# Designing an antibody Fv against a Kerstersia cation tolerance protein

The target is a periplasmic divalent cation tolerance protein from Kerstersia, or possibly one domain of it. The site is largely helical, with neighbouring loops and a strand.

Target sequence: MTTLPPDCELLLSTFPDLALAQAVADELVLGGFAACVQIGAPVHSTYSWEGKLEHATEYPLQAKLSQAQRAGAIATIQRHHPYAVPEIICLPISAGLPAYLEWITACSTPAPAGPQA

Starting Fv: VH: EVQLQESGPSLVKPSQTLSLTCSVTGDSVTSSIWSWIRKFPGNKLEYMGYILSSGGTSYHPSLKSRISITRDTSKNQYYLQLNSVTTEDTATYYCARFLLEYWGQGTSVTVSS VL: DIVLTQSPATLSVTPGDSVSLSCRASQSVDFSLHWYQQKSHESPRLLIKYASQLVSGIPSRFSGSGSGTDFTLSINSVETEDFGMYFCQQLDSSGFTFGGGTKLEIK

Predicted structure:
Amino acid sequence: MTTLPPDCELLLSTFPDLALAQAVADELVLGGFAACVQIGAPVHSTYSWEGKLEHATEYPLQAKLSQAQRAGAIATIQRHHPYAVPEIICLPISAGLPAYLEWITACSTPAPAGPQA
Amino acid sequence: EVQLQESGPSLVKPSQTLSLTCSVTGDSVTSSIWSWIRKFPGNKLEYMGYILSSGGTSYHPSLKSRISITRDTSKNQYYLQLNSVTTEDTATYYCARFLLEYWGQGTSVTVSS
Amino acid sequence: DIVLTQSPATLSVTPGDSVSLSCRASQSVDFSLHWYQQKSHESPRLLIKYASQLVSGIPSRFSGSGSGTDFTLSINSVETEDFGMYFCQQLDSSGFTFGGGTKLEIK
């Protein structure tokens, strides 16, 4: 029995408001870049930018995607993100339920034409 | 610079379909997310829905059974279709980019016999 | 749905006065509250995003404050070009909703 290789990834990003995070989540799923996107409760971000200590409230976004869709997912987020350098990072998924990992990969495939597929 | 301009009829009869066009310059209808908003008499604003760069749509729940937002990439236009209008649909209609940072001039639509 | 209640409905002032406009949300929107100005025969213009962030190109006499459910737009020394309608707007999970507006008019 062949083990499904873990070429699935978890993409992490943050957004300054919920409606934008939701629209980008929809873009990622409907564009075929992500199988599932979750938006978390707001977080309090602390960071240094241009020599200043900054604070912000942000909505975390995480997307499950195949490695093949990584570049397209990053481009999609970047295109709609209001920040010049938004947080977009990807982590490999080292293991998971095989049926779930297969579902992630399948979601990046356009729906078959008709029932014969 | 991004510019939007609404066009369409100013008078529509009840039970008919309202159809409006938004012409976009300075950006592409396939590169951004585009929306429709309306302002009723008495200054009440309502966000009607949007079309994603992927072509997917999201609509206000109260309008979902009657509304359609579509686009024509060759003309760089997107459209509002609102079916089965009543006098309560009388409003000024605006097209806007998703986060409402750019708005059209607005077009006044009256629904009357 | 989240209801945004703006008060007062009308505010009559003389140029040079300083004013505050209120927006109250029916439930917390954190900082996801934005302010728009609409002058007669014009489309709305974004003034303040995320409760307190002044949009580039907007005069510094405008400022915003608040979080959660209570928000304020302040105009220091009102100028004649500031008369018109002001709307608050939120962008949370219930979608985009607007307040009923405050009309700022000359006394």
């Amino acid at each position: 029995m062949t083990t499904l290789p873990p070429d699935c990834e978890l993409l992490l990003s943050t957004f300054p408001d919920l409606a934008l995070a939701q629209a980008v989540a929809d873009e990622l799923v409907l564009g075929g870049f992500a199988a599932c996107v979750q938006i978390g409760a707001p977080v309090h971000s602390t960071y240094s930018w241009e020599g200043k200590l900054e604070h912000a409230t942000e909505y975390p976004l995480q997307a499950k995607l195949s490695q093949a869709q990584r570049a397209g997912a990053i481009a999609t987020i970047q295109r709609h993100h209001p920040y010049a350098v938004p947080e977009i990072i990807c982590l490999p998924i080292s293991a998971g339920l095989p049926a779930y990992l297969e579902w992630i990969t399948a979601c990046s495939t356009p729906a078959p034409a008709g029932p014969q597929a | 610079e991004v510019q939007l301009q609404e066009s369409g009829p100013s008078l529509v009869k009840p039970s008919q379909t309202l159809s409006l066009t938004c012409s976009v310059t300075g950006d592409s209808v396939t590169s951004s997310i585009w929306s429709w908003i309306r302002k009723f008499p008495g200054n009440k604003l309502e966000y009607m829905g949007y079309i994603l760069s992927s072509g997917g749509t999201s609509y206000h729940p109260s309008l979902k059974s009657r509304i359609s937002i579509t686009r024509d990439t060759s003309k760089n236009q997107y459209y509002l279709q609102l079916n089965s209008v009543t006098t309560e649909d009388t409003a000024t209609y605006y097209c806007a980019r998703f986060l409402l940072e750019y708005w059209g001039q607005g077009t006044s639509v009256t629904v009357s016999s | 749905d989240i209801v945004l209640t703006q008060s007062p409905a009308t505010l009559s002032v003389t140029p040079g006065d300083s004013v505050s406009l209120s927006c109250r949300a029916s439930q917390s929107v954190d900082f996801s509250l934005h302010w728009y100005q609409q002058k007669s025969h014009e489309s709305p213009r974004l003034l303040i995003k995320y409760a307190s962030q002044l949009v580039s190109g907007i005069p510094s006499r405008f400022s915003g404050s608040g979080s959660g459910t209570d928000f304020t737009l302040s105009i220091n020394s009102v100028e004649t070009e500031d008369f018109g309608m002001y709307f608050c707007q939120q962008l949370d999970s219930s979608g985009f909703t607007f307040g009923g507006g405050t009309k700022l008019e000359i006394k």

All structures and binding effects here come from computation, not measurement. Numbering runs sequentially along each chain. Binder residues are marked VH or VL, and unmarked residues are the target's. The starting design is the first lead.

## Step 1

Problem: Is VH S54D with VL D92I predicted to strengthen or weaken binding?

Solution: To weaken it greatly. VH S54 hydrogen-bonds to E27, while VL D92 only grazes L18 and A19. The variant has no reliable pose. An aspartate may repel E27, though either mutation could be responsible.

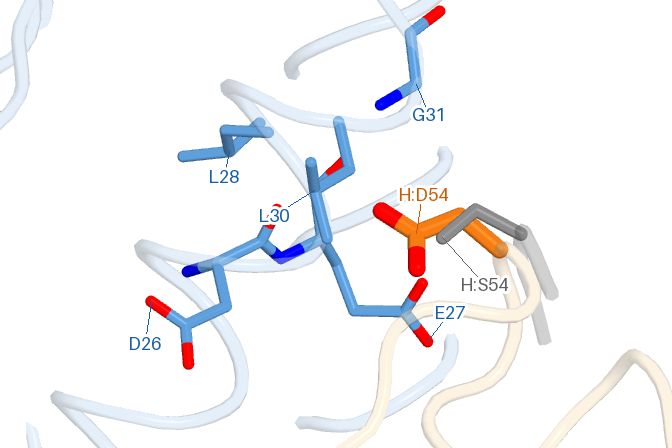
VH S54D near E27 and L30, overlaid on the lead's pose, with the old side chain gray, the new one orange and the target's residues blue. The close-ups each come from a single predicted structure, whose polar contacts are dashed; only those that persist from model to model count as bonds in the text.

## Step 2

Problem: Is the VL L91F variant expected to hold on as well as the current lead?

Solution: No, far less well. VL L91 rests against D17 and A19 and forms a backbone hydrogen bond with A19. With phenylalanine, no dependable pose emerges, perhaps because the ring crowds this close approach.

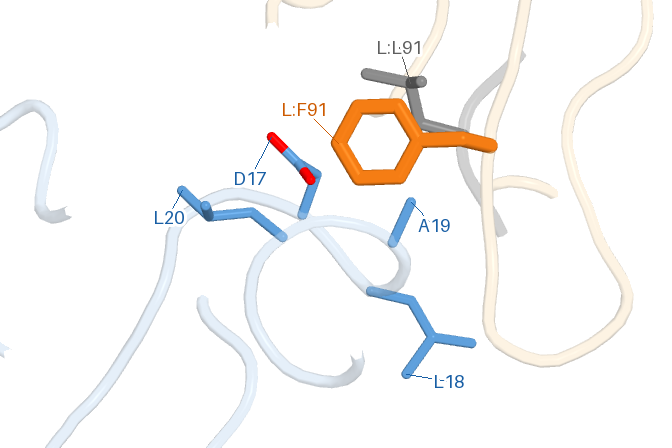
VL L91F near D17 and A19, overlaid on the lead's pose.

## Step 3

Problem: How does VH S53N rate for predicted binding?

Solution: Very harmful, most likely. VH S53 hydrogen-bonds to E27 and H80, and the variant cannot be placed with confidence. Asparagine is also polar, so the serine's small size and hydroxyl geometry probably matter.

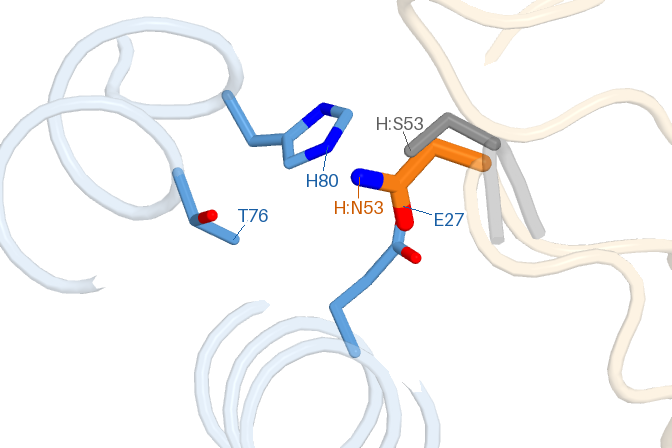
VH S53N near E27 and H80, overlaid on the lead's pose.

## Step 4

Problem: How would VH Y50I with VH S53R change modelled engagement?

Solution: It weakens sharply. VH Y50 lies against A23, and VH S53 bonds to E27 and H80. The variant's pose is uncertain. Losing that serine again is a plausible cause, but the isoleucine may contribute.

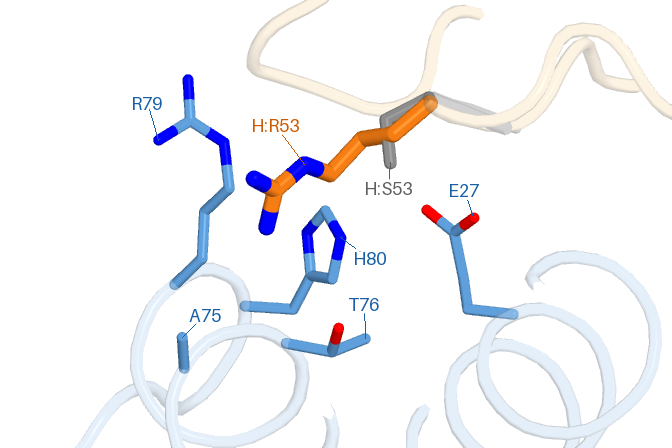
VH S53R near E27, R79 and H80, overlaid on the lead's pose.

## Step 5

Problem: Is VL L91A with VL F96D predicted to outperform the current lead?

Solution: No, it underperforms. Both original side chains cover A19. The alanine hardly reaches it and loses the backbone bond, while the aspartate makes no lasting contact. A19 seems to favor nonpolar cover, though the two effects cannot be separated.

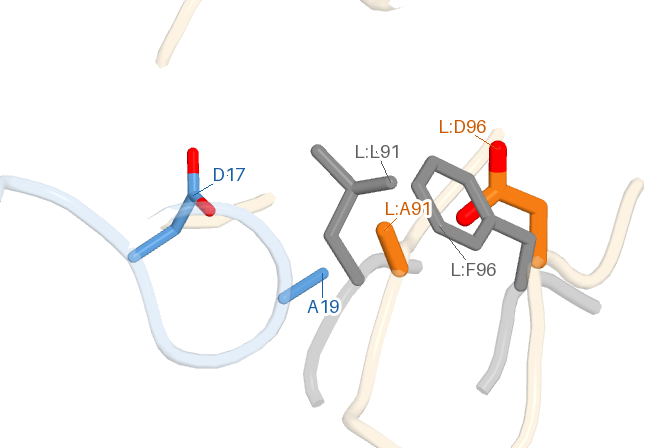
VL L91A and VL F96D beside D17 and A19.

## Step 6

Problem: Should VH S53N with VH G56S strengthen or weaken predicted binding?

Solution: It weakens it greatly, leaving no trustworthy pose. In the lead, VH S53 bonds to E27 and H80, and VH G56 just brushes L30. VH S53N alone already fares very poorly, so little can be learned about VH G56S.

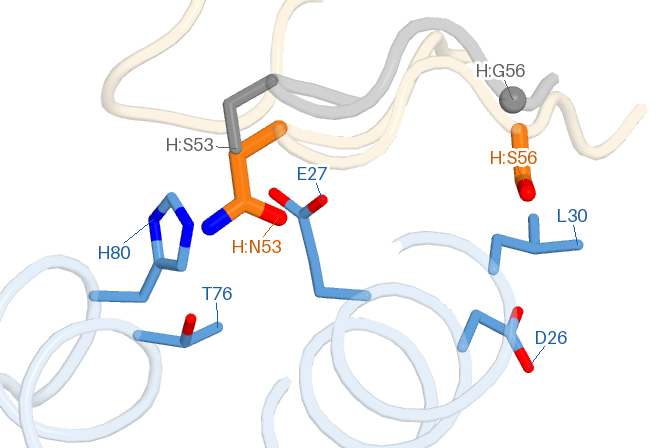
VH S53N and VH G56S near E27, L30 and H80, overlaid on the lead's pose.

## Step 7

Problem: Is the VL D30Y variant predicted to keep its hold on the target?

Solution: Yes, and it holds on better. The aspartate scarcely meets P42 and Y59, whereas the tyrosine settles against P42, T57 and Y59. A broad ring probably suits this uncharged patch better than a short acid. This variant becomes the current lead.

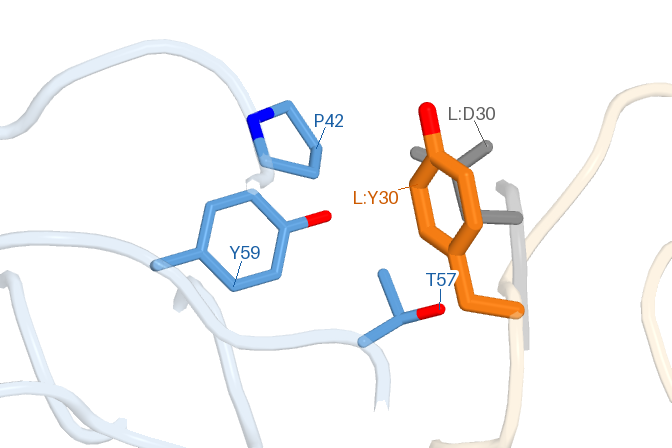
VL D30Y beside P42, T57 and Y59.

## Step 8

Problem: How does VH L99I rate for modelled binding?

Solution: Harmful, most likely. The leucine sits against L20, but the isoleucine only skims it. Both are hydrophobic and equal in size, so the likely cause is shape: isoleucine branches nearer the backbone. The leucine stays.

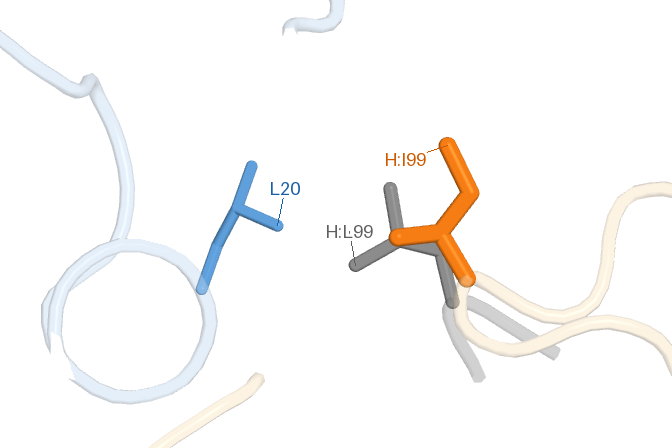
VH L99I beside L20.

## Step 9

Problem: How would VH S54V with VL D92A change predicted engagement?

Solution: It strengthens engagement. VH V54 gives up the serine's side-chain bond to E27 but keeps the backbone bond, and its packing extends from L30 to E27 and G31. VL A92, like the aspartate, makes only glancing contact, while neighbouring VL L91 gains a backbone bond with L18. Either the added packing or the removal of an acid from beside this acidic site could help. Both mutations carry forward.

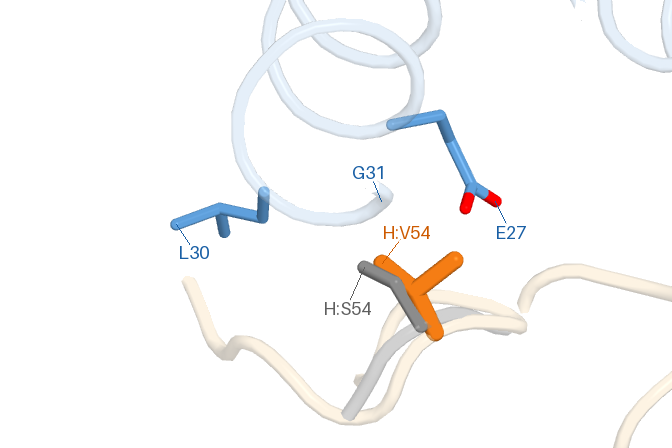
VH S54V beside E27, L30 and G31.

## Step 10

Problem: Is VH S31W with VH S53R expected to outperform the current lead?

Solution: No, it underperforms. VH S31 has little contact in this lead, and the tryptophan adds packing and a backbone bond to R79. The arginine lies against R79 and H80 but loses the serine's side-chain bond to E27 and puts positive charge near R79. Those costs may outweigh the added contact.

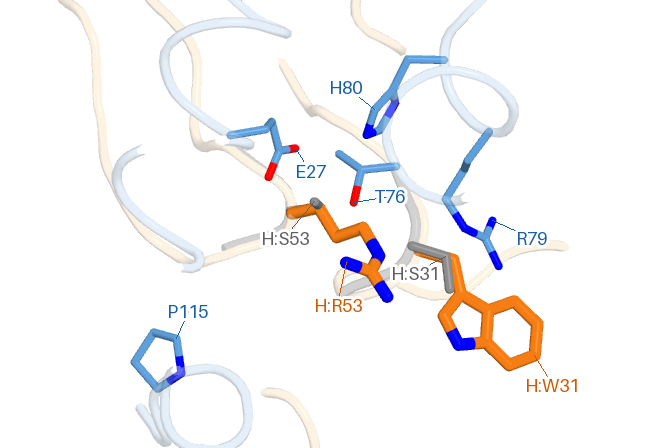
VH S31W and VH S53R near E27, R79 and H80.

## Step 11

Problem: Is VH S53H with VL S93M predicted to strengthen or weaken binding?

Solution: To weaken it greatly. The histidine touches and hydrogen-bonds to R79, but only the backbone bond to E27 survives. VL position 93 stays marginal to L18 and A19. Loss of the serine's hydroxyl is again the suspect, although the contacts do not explain so large a drop.

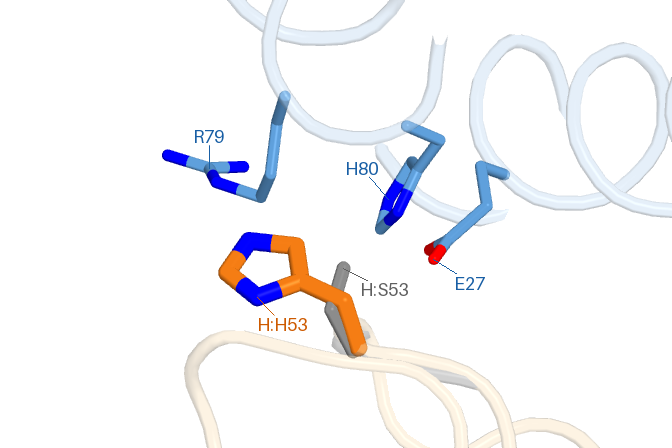
VH S53H beside E27, R79 and H80.

## Step 12

Problem: Is the variant with VH S31N and VL F31Q expected to hold on as well as the current lead?

Solution: Yes, and even better. VH N31 turns a faint contact into packing and a backbone bond with R79. VL Q31 keeps the phenylalanine's contact with T57 and adds a hydrogen bond to its backbone, which a phenyl ring cannot supply. Either may account for the gain, and both join the current lead.

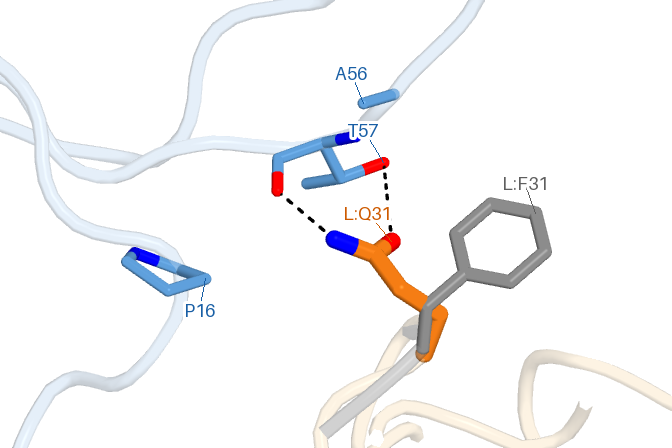
VL F31Q beside P16, A56 and T57.

## Step 13

Problem: How does VH S32I with VL Y30R rate for predicted binding?

Solution: Very harmful, most likely. VH I32 makes fuller contact with H80 than the serine does. VL R30 still meets P42 and T57 but trades packing against Y59 for a hydrogen bond. Elsewhere, VL Q31 loses its bond to T57, VH V54 its packing against E27, and VH F98 its contact with A19. Such scattered losses suggest that one or both mutations shift the whole fit.

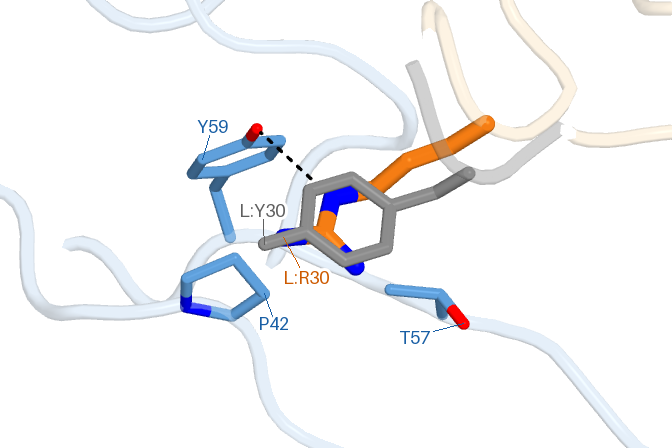
VL Y30R beside P42, T57 and Y59.

## Step 14

Problem: How would VH L52K with VL S32N change computed engagement?

Solution: It weakens sharply, and no convincing pose remains. In the lead, VH L52 spans A23, D26 and E27, and VL S32 hydrogen-bonds to D17. Lysine might seem suited to those acids, but leucine's shape may matter more. The asparagine could also disturb the D17 bond.

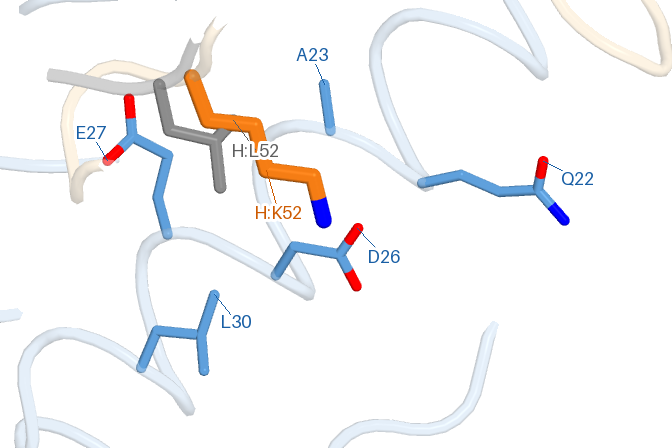
VH L52K near A23, D26 and E27, overlaid on the lead's pose.

## Step 15

Problem: Is VH L52H with VL A92V predicted to outperform the current lead?

Solution: No, it falls far short and has no reliable pose. Histidine puts a polar ring where leucine meets A23, D26 and E27. Valine adds bulk where alanine lightly touches L18 and Y59. Either could spoil the fit.

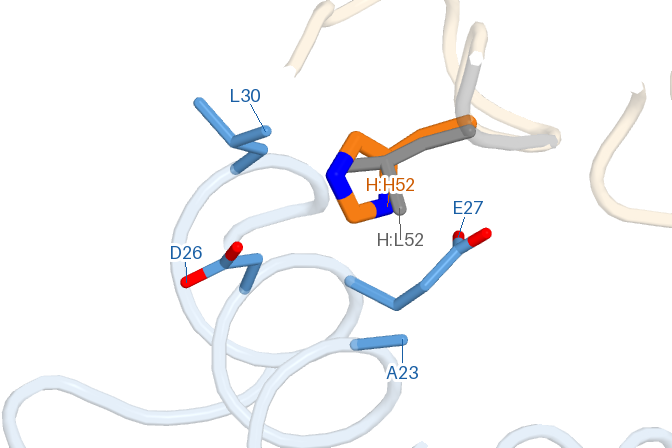
VH L52H near A23, D26 and E27.

## The resulting design

The best design is the lead from step 12, carrying VH S31N, VH S54V, VL D30Y, VL F31Q and VL D92A. It is predicted to bind far better than the start, with a confidently modelled interface.

Final Fv: VH: EVQLQESGPSLVKPSQTLSLTCSVTGDSVTNSIWSWIRKFPGNKLEYMGYILSVGGTSYHPSLKSRISITRDTSKNQYYLQLNSVTTEDTATYYCARFLLEYWGQGTSVTVSS VL: DIVLTQSPATLSVTPGDSVSLSCRASQSVYQSLHWYQQKSHESPRLLIKYASQLVSGIPSRFSGSGSGTDFTLSINSVETEDFGMYFCQQLASSGFTFGGGTKLEIK

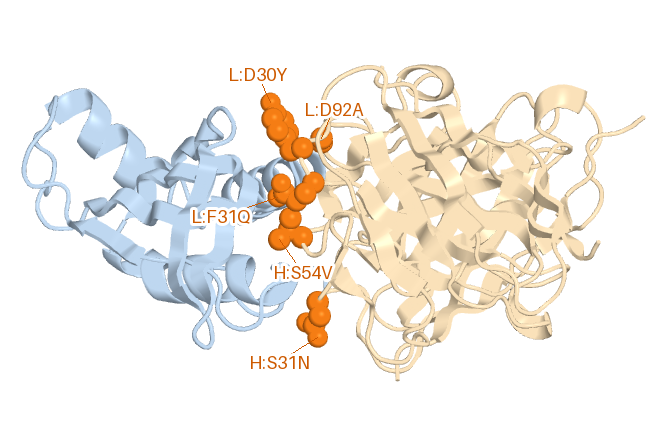
The whole final complex, with the target pale blue, the binder pale orange and the side chains that differ from the start as orange spheres.

## What this target wants

Around A23, D26 and E27, the predictions favor a small hydroxyl at VH 53 to bond with E27, flanked by aliphatic VH L52 and VH V54. VH I33 and VH Y50 add packing. Over A19 and L20, they favor nonpolar cover from VH F98, VH L99 and VL L91, with leucine's shape preferred at the last two. VL S32 and VL Y50 supply hydrogen bonds to D17.

At the edges, the clearest predicted gain is an aromatic ring at VL 30 against P42, T57 and Y59. Amides at VH 31 and VL 31, meeting R79 and T57, are favored as a pair.

The predictions argue against enlarging VH 53, placing a ring at VL 91 or using isoleucine at VH 99. On weaker evidence from paired mutations, they also disfavor acids at VH 54 and VL 96, polar replacements at VH 52, arginine at VL 30 and branched side chains at VL 92.